The target is a DUF2383 domain-containing protein from Christiangramia.

Target sequence: MVTPYLLLTRLYRLEACNDKIMSRYKLLNQAGDSRKSVCNERLEVRKKIRTELTQSIHKVRNDNCTEAEKPLLYIISSSVRGSFFMRYLFLNKDWRALQSFERHNLHLYYEALYTPDASRKIIDLLLRQKERIEDYLQED

Starting minibinder: GEEDQRTIQRRLENLQRMARRLERLEDKLMAIVEADDDSEESEREFRRIARQHSALFAEFMRLARELFVFIREVQAQ

Co-folded model of the target and the binder:
Amino acid sequence: MVTPYLLLTRLYRLEACNDKIMSRYKLLNQAGDSRKSVCNERLEVRKKIRTELTQSIHKVRNDNCTEAEKPLLYIISSSVRGSFFMRYLFLNKDWRALQSFERHNLHLYYEALYTPDASRKIIDLLLRQKERIEDYLQED
Amino acid sequence: GEEDQRTIQRRLENLQRMARRLERLEDKLMAIVEADDDSEESEREFRRIARQHSALFAEFMRLARELFVFIREVQAQ
């Protein structure tokens, strides 16, 4: 059975993407961008999402994976963080590019929501996170 | 058994080597970004390295999945 592997990989992608989005809003905020208030509001939403994703990853790992599997899962997590988003974040230097990357993040939520046998609790969490992101993107 | 544990360790070490190669490719991509060179040569080099990274990452994830399955098979014995 590979369901925990697939679910964890998708959660790692969401976590990594969230971190990159936060990093970009922090950079724009430090540069004194005219959208500083929006950046701060989105950062607060993303901080909460980050905590929830980390907690979910820990719970899935603890509930479904053994100590023997953990070294492998940490290697995967590190590689996913470094690799999946280089193409997008490398080219994501301004507000428009960051908003396009936000839309890509929503696509990653759709992929994660289709994970076979994901628990109802995780699906509900991802839906709520996706909705919060959609809500603040509409306020543009 | 002991042979299975040696196999798991060897395959983990291989994945770690692949992860270091991925990191080196990522460092090269970041260096191109930091140079902030808009030339067509810079863009071609970025795409070349990005393709190498994509291929290596796909192989890494395939081998990682196979090792995950193997570890579970060993534990089920």
């Amino acid at each position: 059975m590979v369901t925990p592997y697939l679910l964890l990989t998708r959660l790692y992608r969401l976590e990594a993407c969230n971190d990159k989005i936060m990093s970009r809003y922090k950079l724009l905020n430090q540069a004194g961008d005219s959208r500083k208030s929006v950046c701060n509001e989105r950062l607060e939403v993303r901080k909460k999402i980050r905590t929830e994703l980390t907690q979910s990853i820990h719970k899935v790992r603890n509930d479904n994976c053994t100590e023997a599997e953990k070294p492998l899962l940490y290697i995967i997590s590190s590689s996913v963080r470094g690799s999946f988003f280089m193409r997008y974040l490398f080219l994501n230097k301004d507000w428009r590019a960051l908003q396009s990357f936000e839309r890509h993040n929503l696509h990653l939520y759709y992929e994660a929501l289709y994970t076979p046998d994901a628990s109802r609790k995780i699906i509900d969490l991802l839906l709520r996170q996706k909705e919060r992101i959609e809500d603040y993107l509409q306020e543009d | 058994g002991e042979e299975d544990q040696r196999t798991i360790q060897r395959r983990l070490e291989n994945l770690q080597r692949m992860a270091r190669r991925l990191e080196r490719l990522e460092d090269k991509l970041m260096a191109i970004v930091e140079a902030d060179d808009d030339s067509e040569e810079s863009e071609r080099e970025f795409r070349r390295i990005a393709r190498q990274h994509s291929a290596l990452f796909a192989e890494f994830m395939r081998l990682a999945r196979e090792l995950f399955v193997f570890i579970r098979e060993v534990q089920a014995q």

All structures here were computed, and every effect on binding comes from a calculated interface score rather than an experiment.

## Round 1: position 64

Ala64Glu, in the binder's second helix, made the modelled interface deteriorate sharply. The alanine had rested against target Ile76, whereas with glutamate the complex could not be placed reliably. A larger, charged side chain probably had neither room nor a polar partner on this hydrophobic surface. The starting sequence remained the working design.

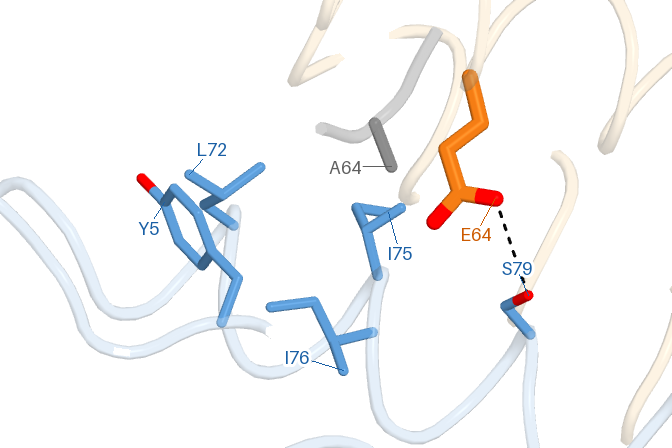
Ala64Glu near target Tyr5, Leu72, Ile75, Ile76 and Ser79, with the old side chain gray, the new one orange and target residues blue. These views use one predicted model apiece and draw its polar contacts as dashes; the discussion ignores those that don't recur across predictions.

## Round 2: position 15

Leu15Phe, in the first helix, was inferior by the score and was dropped. Leucine had only grazed target Leu72 and Ile75, while phenylalanine packed against both. More contact was therefore no guarantee of improvement; perhaps the rigid ring fitted awkwardly.

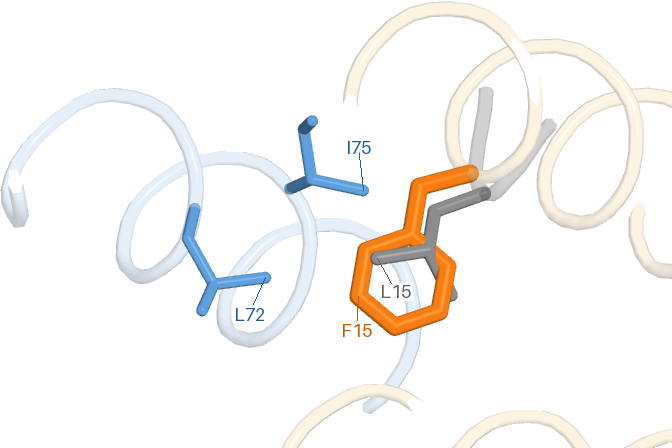
Leu15Phe beside target Leu72 and Ile75.

## Round 3: position 46

With Phe46Leu in the second helix, the modelled interface deteriorated, so phenylalanine stayed. Neither side chain touched the target consistently. Far along the helix, binder Ile71 lost its packing against target Ala68, which hints at a shifted pose, but nothing local explained the result.

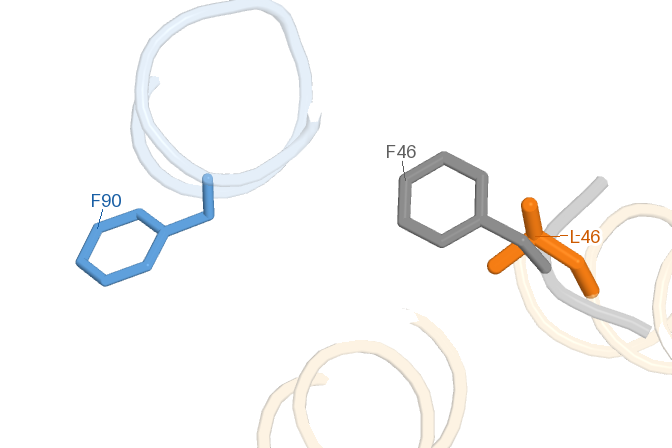
Phe46Leu with target Phe90.

## Round 4: position 71

Ile71Thr was far inferior by the score and was discarded. Isoleucine, late in the second helix, had packed against target Ala68; threonine merely brushed Ala68 and Glu69. Both are beta-branched, but threonine is smaller and polar, so the loss of hydrophobic cover was the likely cost.

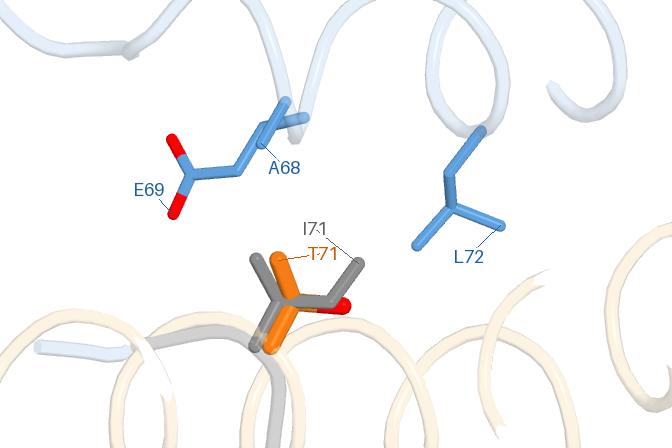
Ile71Thr near target Ala68, Glu69 and Leu72.

## Round 5: position 61

The modelled interface deteriorated with Met61Arg, which was not kept. Methionine, in the second helix, had packed on target Ile76 and made a backbone hydrogen bond to Tyr5. Arginine did neither and only skimmed Ser79.

Binder Leu15 gained packing on target Ile75, but binder Ile71 left Ala68, and binder Arg72 lost its packing on Glu69 and its hydrogen bond to the Asn64 backbone. A charge in place of the nonpolar methionine seems to have unsettled the whole pose.

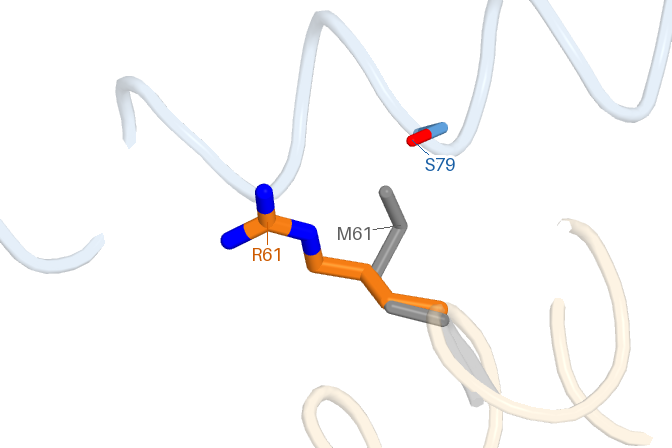
Met61Arg near target Ser79, with the old binder laid onto the new pose.

## Round 6: positions 26 and 68

Glu26Arg and Phe68Trp, made together, improved the modelled interface and gave a new working design. In the first helix, Arg26 kept the glutamate's contact with target Gly82 and also reached Met86. In the second, Trp68 retained the phenylalanine's contacts with target Tyr5, Glu69 and Leu72, added Pro4, Cys65, Leu73 and Ile76, and hydrogen-bonded to Glu69.

Arginine offers a longer reach, and tryptophan a broader ring with a hydrogen-bond donor. Either could have helped, and this round could not separate them.

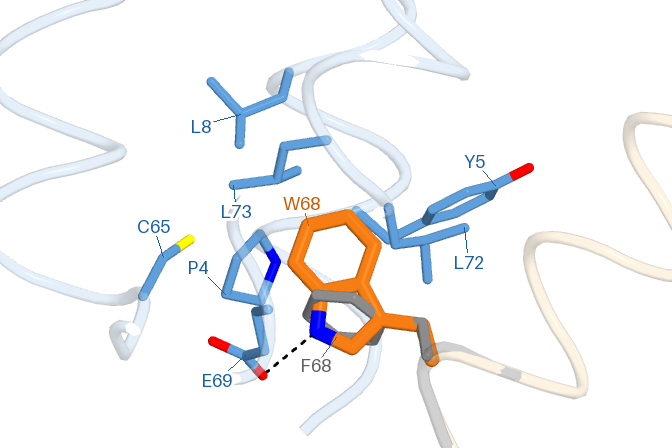
Phe68Trp among target Pro4, Tyr5, Leu8, Cys65, Glu69, Leu72 and Leu73.

## Round 7: position 29

Leu29Ala left the score essentially unchanged, and leucine was retained. Both residues packed from the first helix against target Met86, and in the variant binder Val33 met target Phe90. That new contact may have offset the smaller side chain.

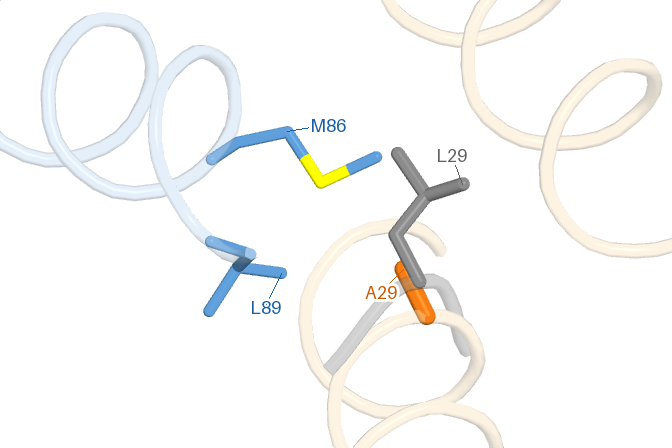
Leu29Ala beside target Met86 and Leu89.

## Round 8: position 46

Phe46Lys was superior by the score and entered the working design. Phenylalanine had by now been packing on target Leu89; lysine lay against Phe90 instead. Binder Arg26 moved from target Gly82 to Phe85, while binder Leu29 gained Phe90 and binder Met30 gained Phe85.

Lysine can lay its aliphatic stem on a ring while keeping its charge in water, and it may have let the first helix settle onto this aromatic patch. Simply removing the phenylalanine was an unlikely explanation, since leucine had done worse in the earlier background.

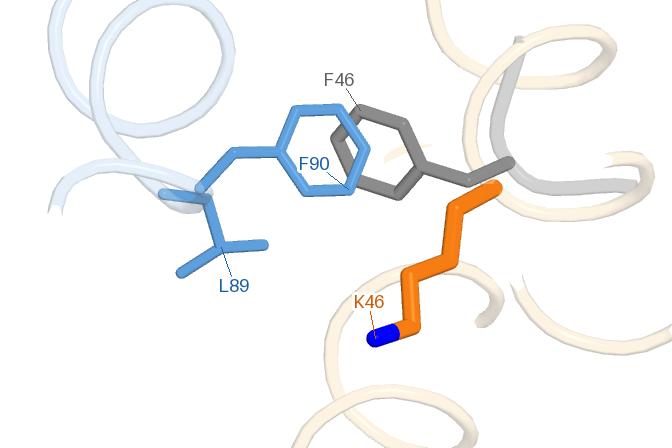
Phe46Lys beside target Leu89 and Phe90.

## Round 9: position 67

Leu67Tyr caused a large deterioration of the modelled interface and was rejected. Tyrosine still packed from the second helix onto target Leu72, as leucine had. However, binder Leu12 lost Leu72, binder Gln16 lost target Ile75, and binder Trp68 lost its hydrogen bond to target Glu69. The bulkier ring probably pushed its neighbours off the target.

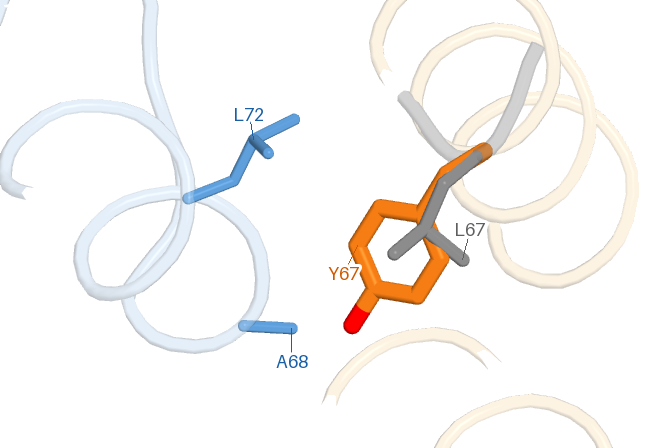
Leu67Tyr near target Ala68 and Leu72.

## Round 10: position 25

The score was indifferent to Leu25Ile, and the working design stood. Neither isomer made lasting contact with the target from this first-helix position, consistent with a neutral swap.

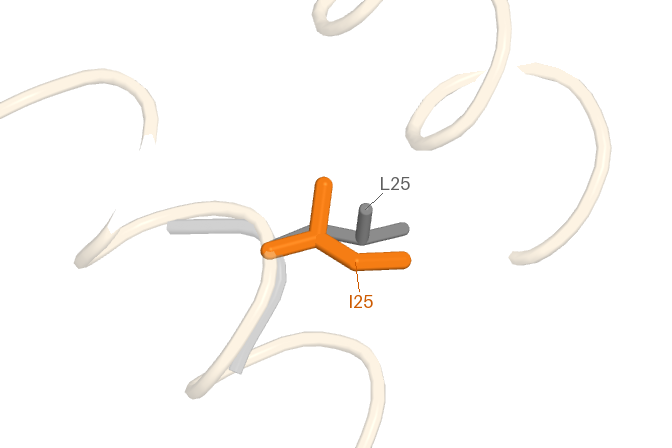
Leu25Ile, with no target residue close enough to draw.

## Round 11: position 15

Leu15Thr neither improved nor harmed the modelled interface appreciably, and was not adopted. Leucine had lightly touched target Leu72, and threonine lightly touched Leu72 and Ile75. Together with the phenylalanine result, this suggested a peripheral site that tolerated a smaller residue better than a larger one.

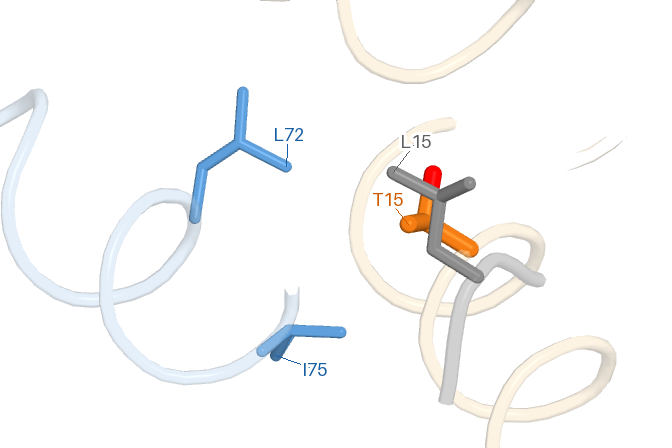
Leu15Thr beside target Leu72 and Ile75.

## Round 12: position 16

Gln16Arg came out about level by the score, so glutamine stayed. Both packed from the first helix on target Ile75, presumably through their methylene groups, and the added charge found no partner.

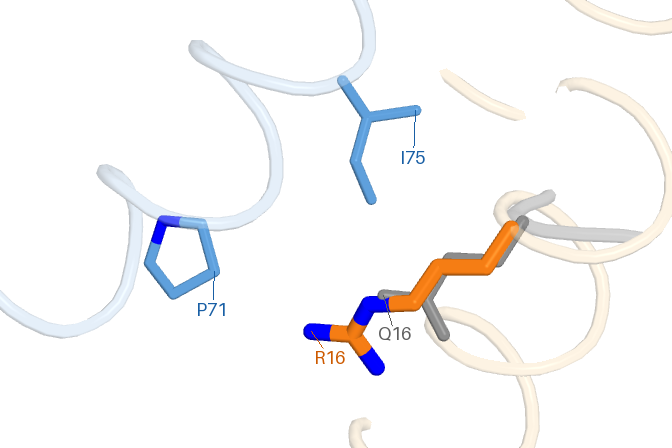
Gln16Arg near target Pro71 and Ile75.

## Round 13: position 60

The modelled interface improved with Phe60Leu, which was carried forward. Phenylalanine, in the second helix, had spanned target Ile75, Ile76 and Ser79. Leucine touched only Ile75, but binder Leu15 now packed on that residue too. The smaller hydrophobic side chain may have relieved crowding and let both helices seat around Ile75.

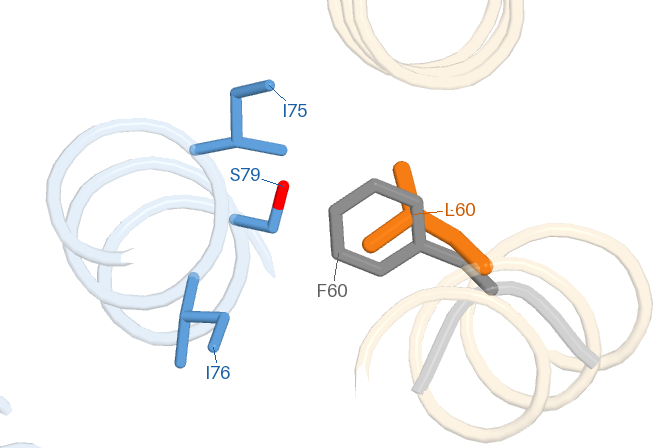
Phe60Leu beside target Ile75, Ile76 and Ser79.

## Round 14: position 69

Val69Ile made no real difference to the score and was left out. Valine, in the second helix, had no persistent target contact, and isoleucine just reached target Val2, apparently too lightly to matter.

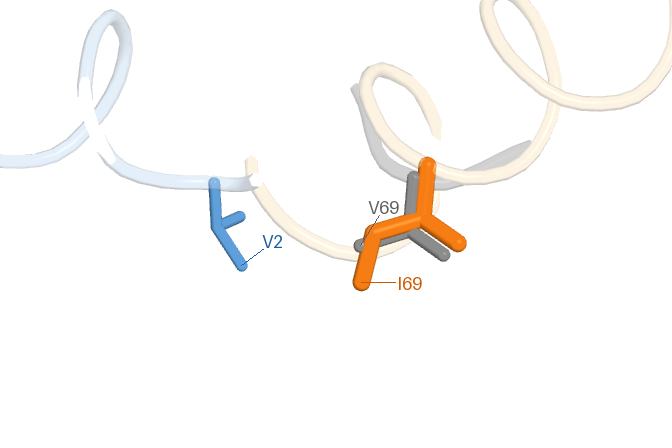
Val69Ile near target Val2.

## Round 15: position 54

After Ser54Ala, the modelled interface was much the same, and serine remained. Alanine generally favors a helix more than serine does, but neither engaged the target steadily from this second-helix site.

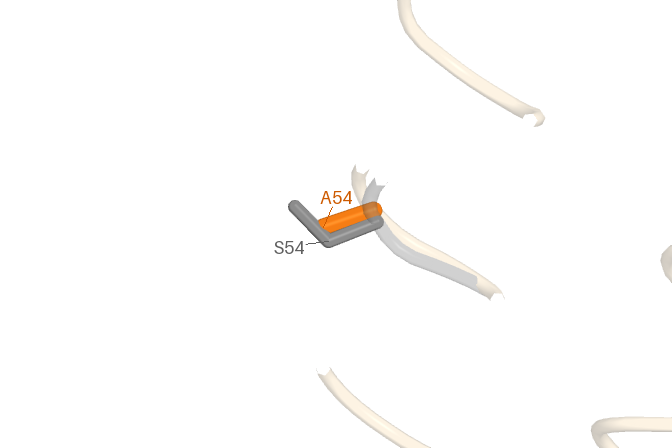
Ser54Ala, with no target residue near enough to show.

## Round 16: position 68

The reversion Trp68Phe was roughly equivalent by the score, and the working design kept tryptophan. Phenylalanine preserved packing on target Tyr5, Glu69 and Leu72 but gave up Pro4, Cys65 and Leu73. Those extra contacts thus seemed dispensable in this background. Arg26 may have mattered more in round 6, although it was never tested alone and other positions had changed since.

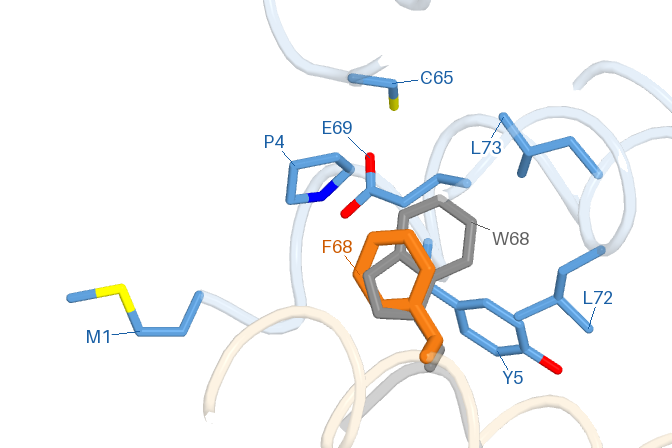
Trp68Phe among target Met1, Pro4, Tyr5, Cys65, Glu69, Leu72 and Leu73.

## Round 17: position 50

Ala50Gly had little effect on the score and was not taken up. Removing the methyl group ended this second-helix residue's packing on target Phe90. Binder Val33 met Phe90 instead, and binder Trp68 and Arg72 reached target Thr3, possibly making up the loss.

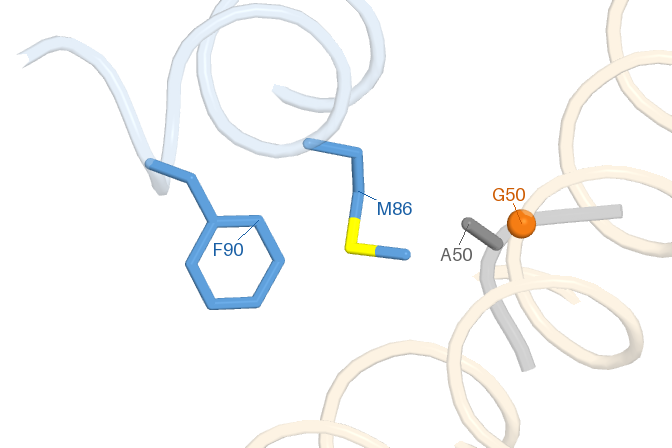
Ala50Gly near target Met86 and Phe90.

## Round 18: position 65

With Arg65Tyr the modelled interface held about steady, and arginine was retained. Either residue packed from the second helix on target Tyr5. Binder Trp68 and Arg72 gained target Thr3, and Arg72 hydrogen-bonded to the target's Val2 backbone, while binder Gln75 lost its packing on target Thr66. These gains and losses may have cancelled.

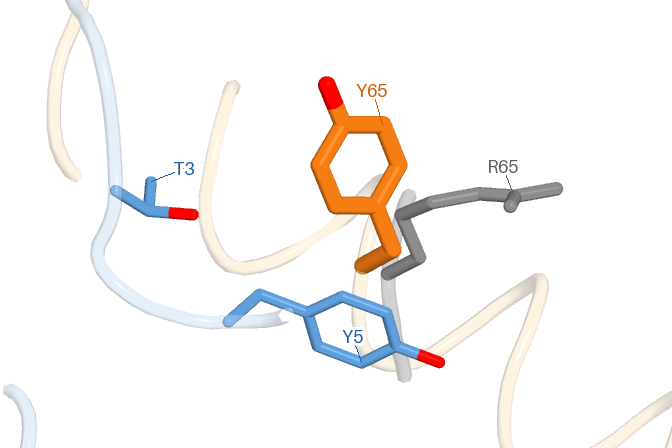
Arg65Tyr beside target Thr3 and Tyr5.

## The resulting design

The best design carried Glu26Arg, Phe46Lys, Phe60Leu and Phe68Trp. It was far superior to the start by the score, and its interface was predicted with confidence.

Final sequence: GEEDQRTIQRRLENLQRMARRLERLRDKLMAIVEADDDSEESEREKRRIARQHSALFAELMRLARELWVFIREVQAQ

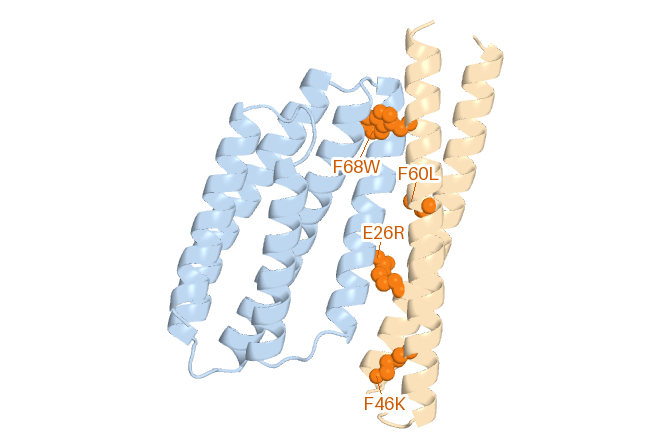
The final complex, with the target pale blue, the binder pale orange and the side chains that differ from the start as orange spheres.

## What this target wants

The predictions favored nonpolar side chains of modest size against target Leu72, Ile75 and Ile76: alanine at binder position 64, methionine at 61 and leucine at 60 and 67. Binder Leu12, Leu15 and Gln16 flanked this core, and Phe57, never varied, covered target Ser79, Val80 and Ser83.

At one end, binder position 68 accepted either phenylalanine or tryptophan against target Tyr5, Glu69 and Leu72. Isoleucine was strongly preferred to threonine at 71, although its contact with target Ala68 was absent from the final model. Binder Arg72 formed a salt bridge with target Glu69 and a hydrogen bond to the Asn64 backbone, and binder Gln75 hydrogen-bonded to target Thr66; neither was varied.

At the other end, target Phe85, Met86, Leu89 and Phe90 were covered mainly by binder Arg26, Leu29, Met30 and Lys46, with the long, flexible lysine favored at 46.

The predictions argued against charge at binder positions 61 and 64, aromatic bulk at 15, 60 and 67, and a small polar residue at 71. Around this hydrophobic core, they favored fit over sheer contact area.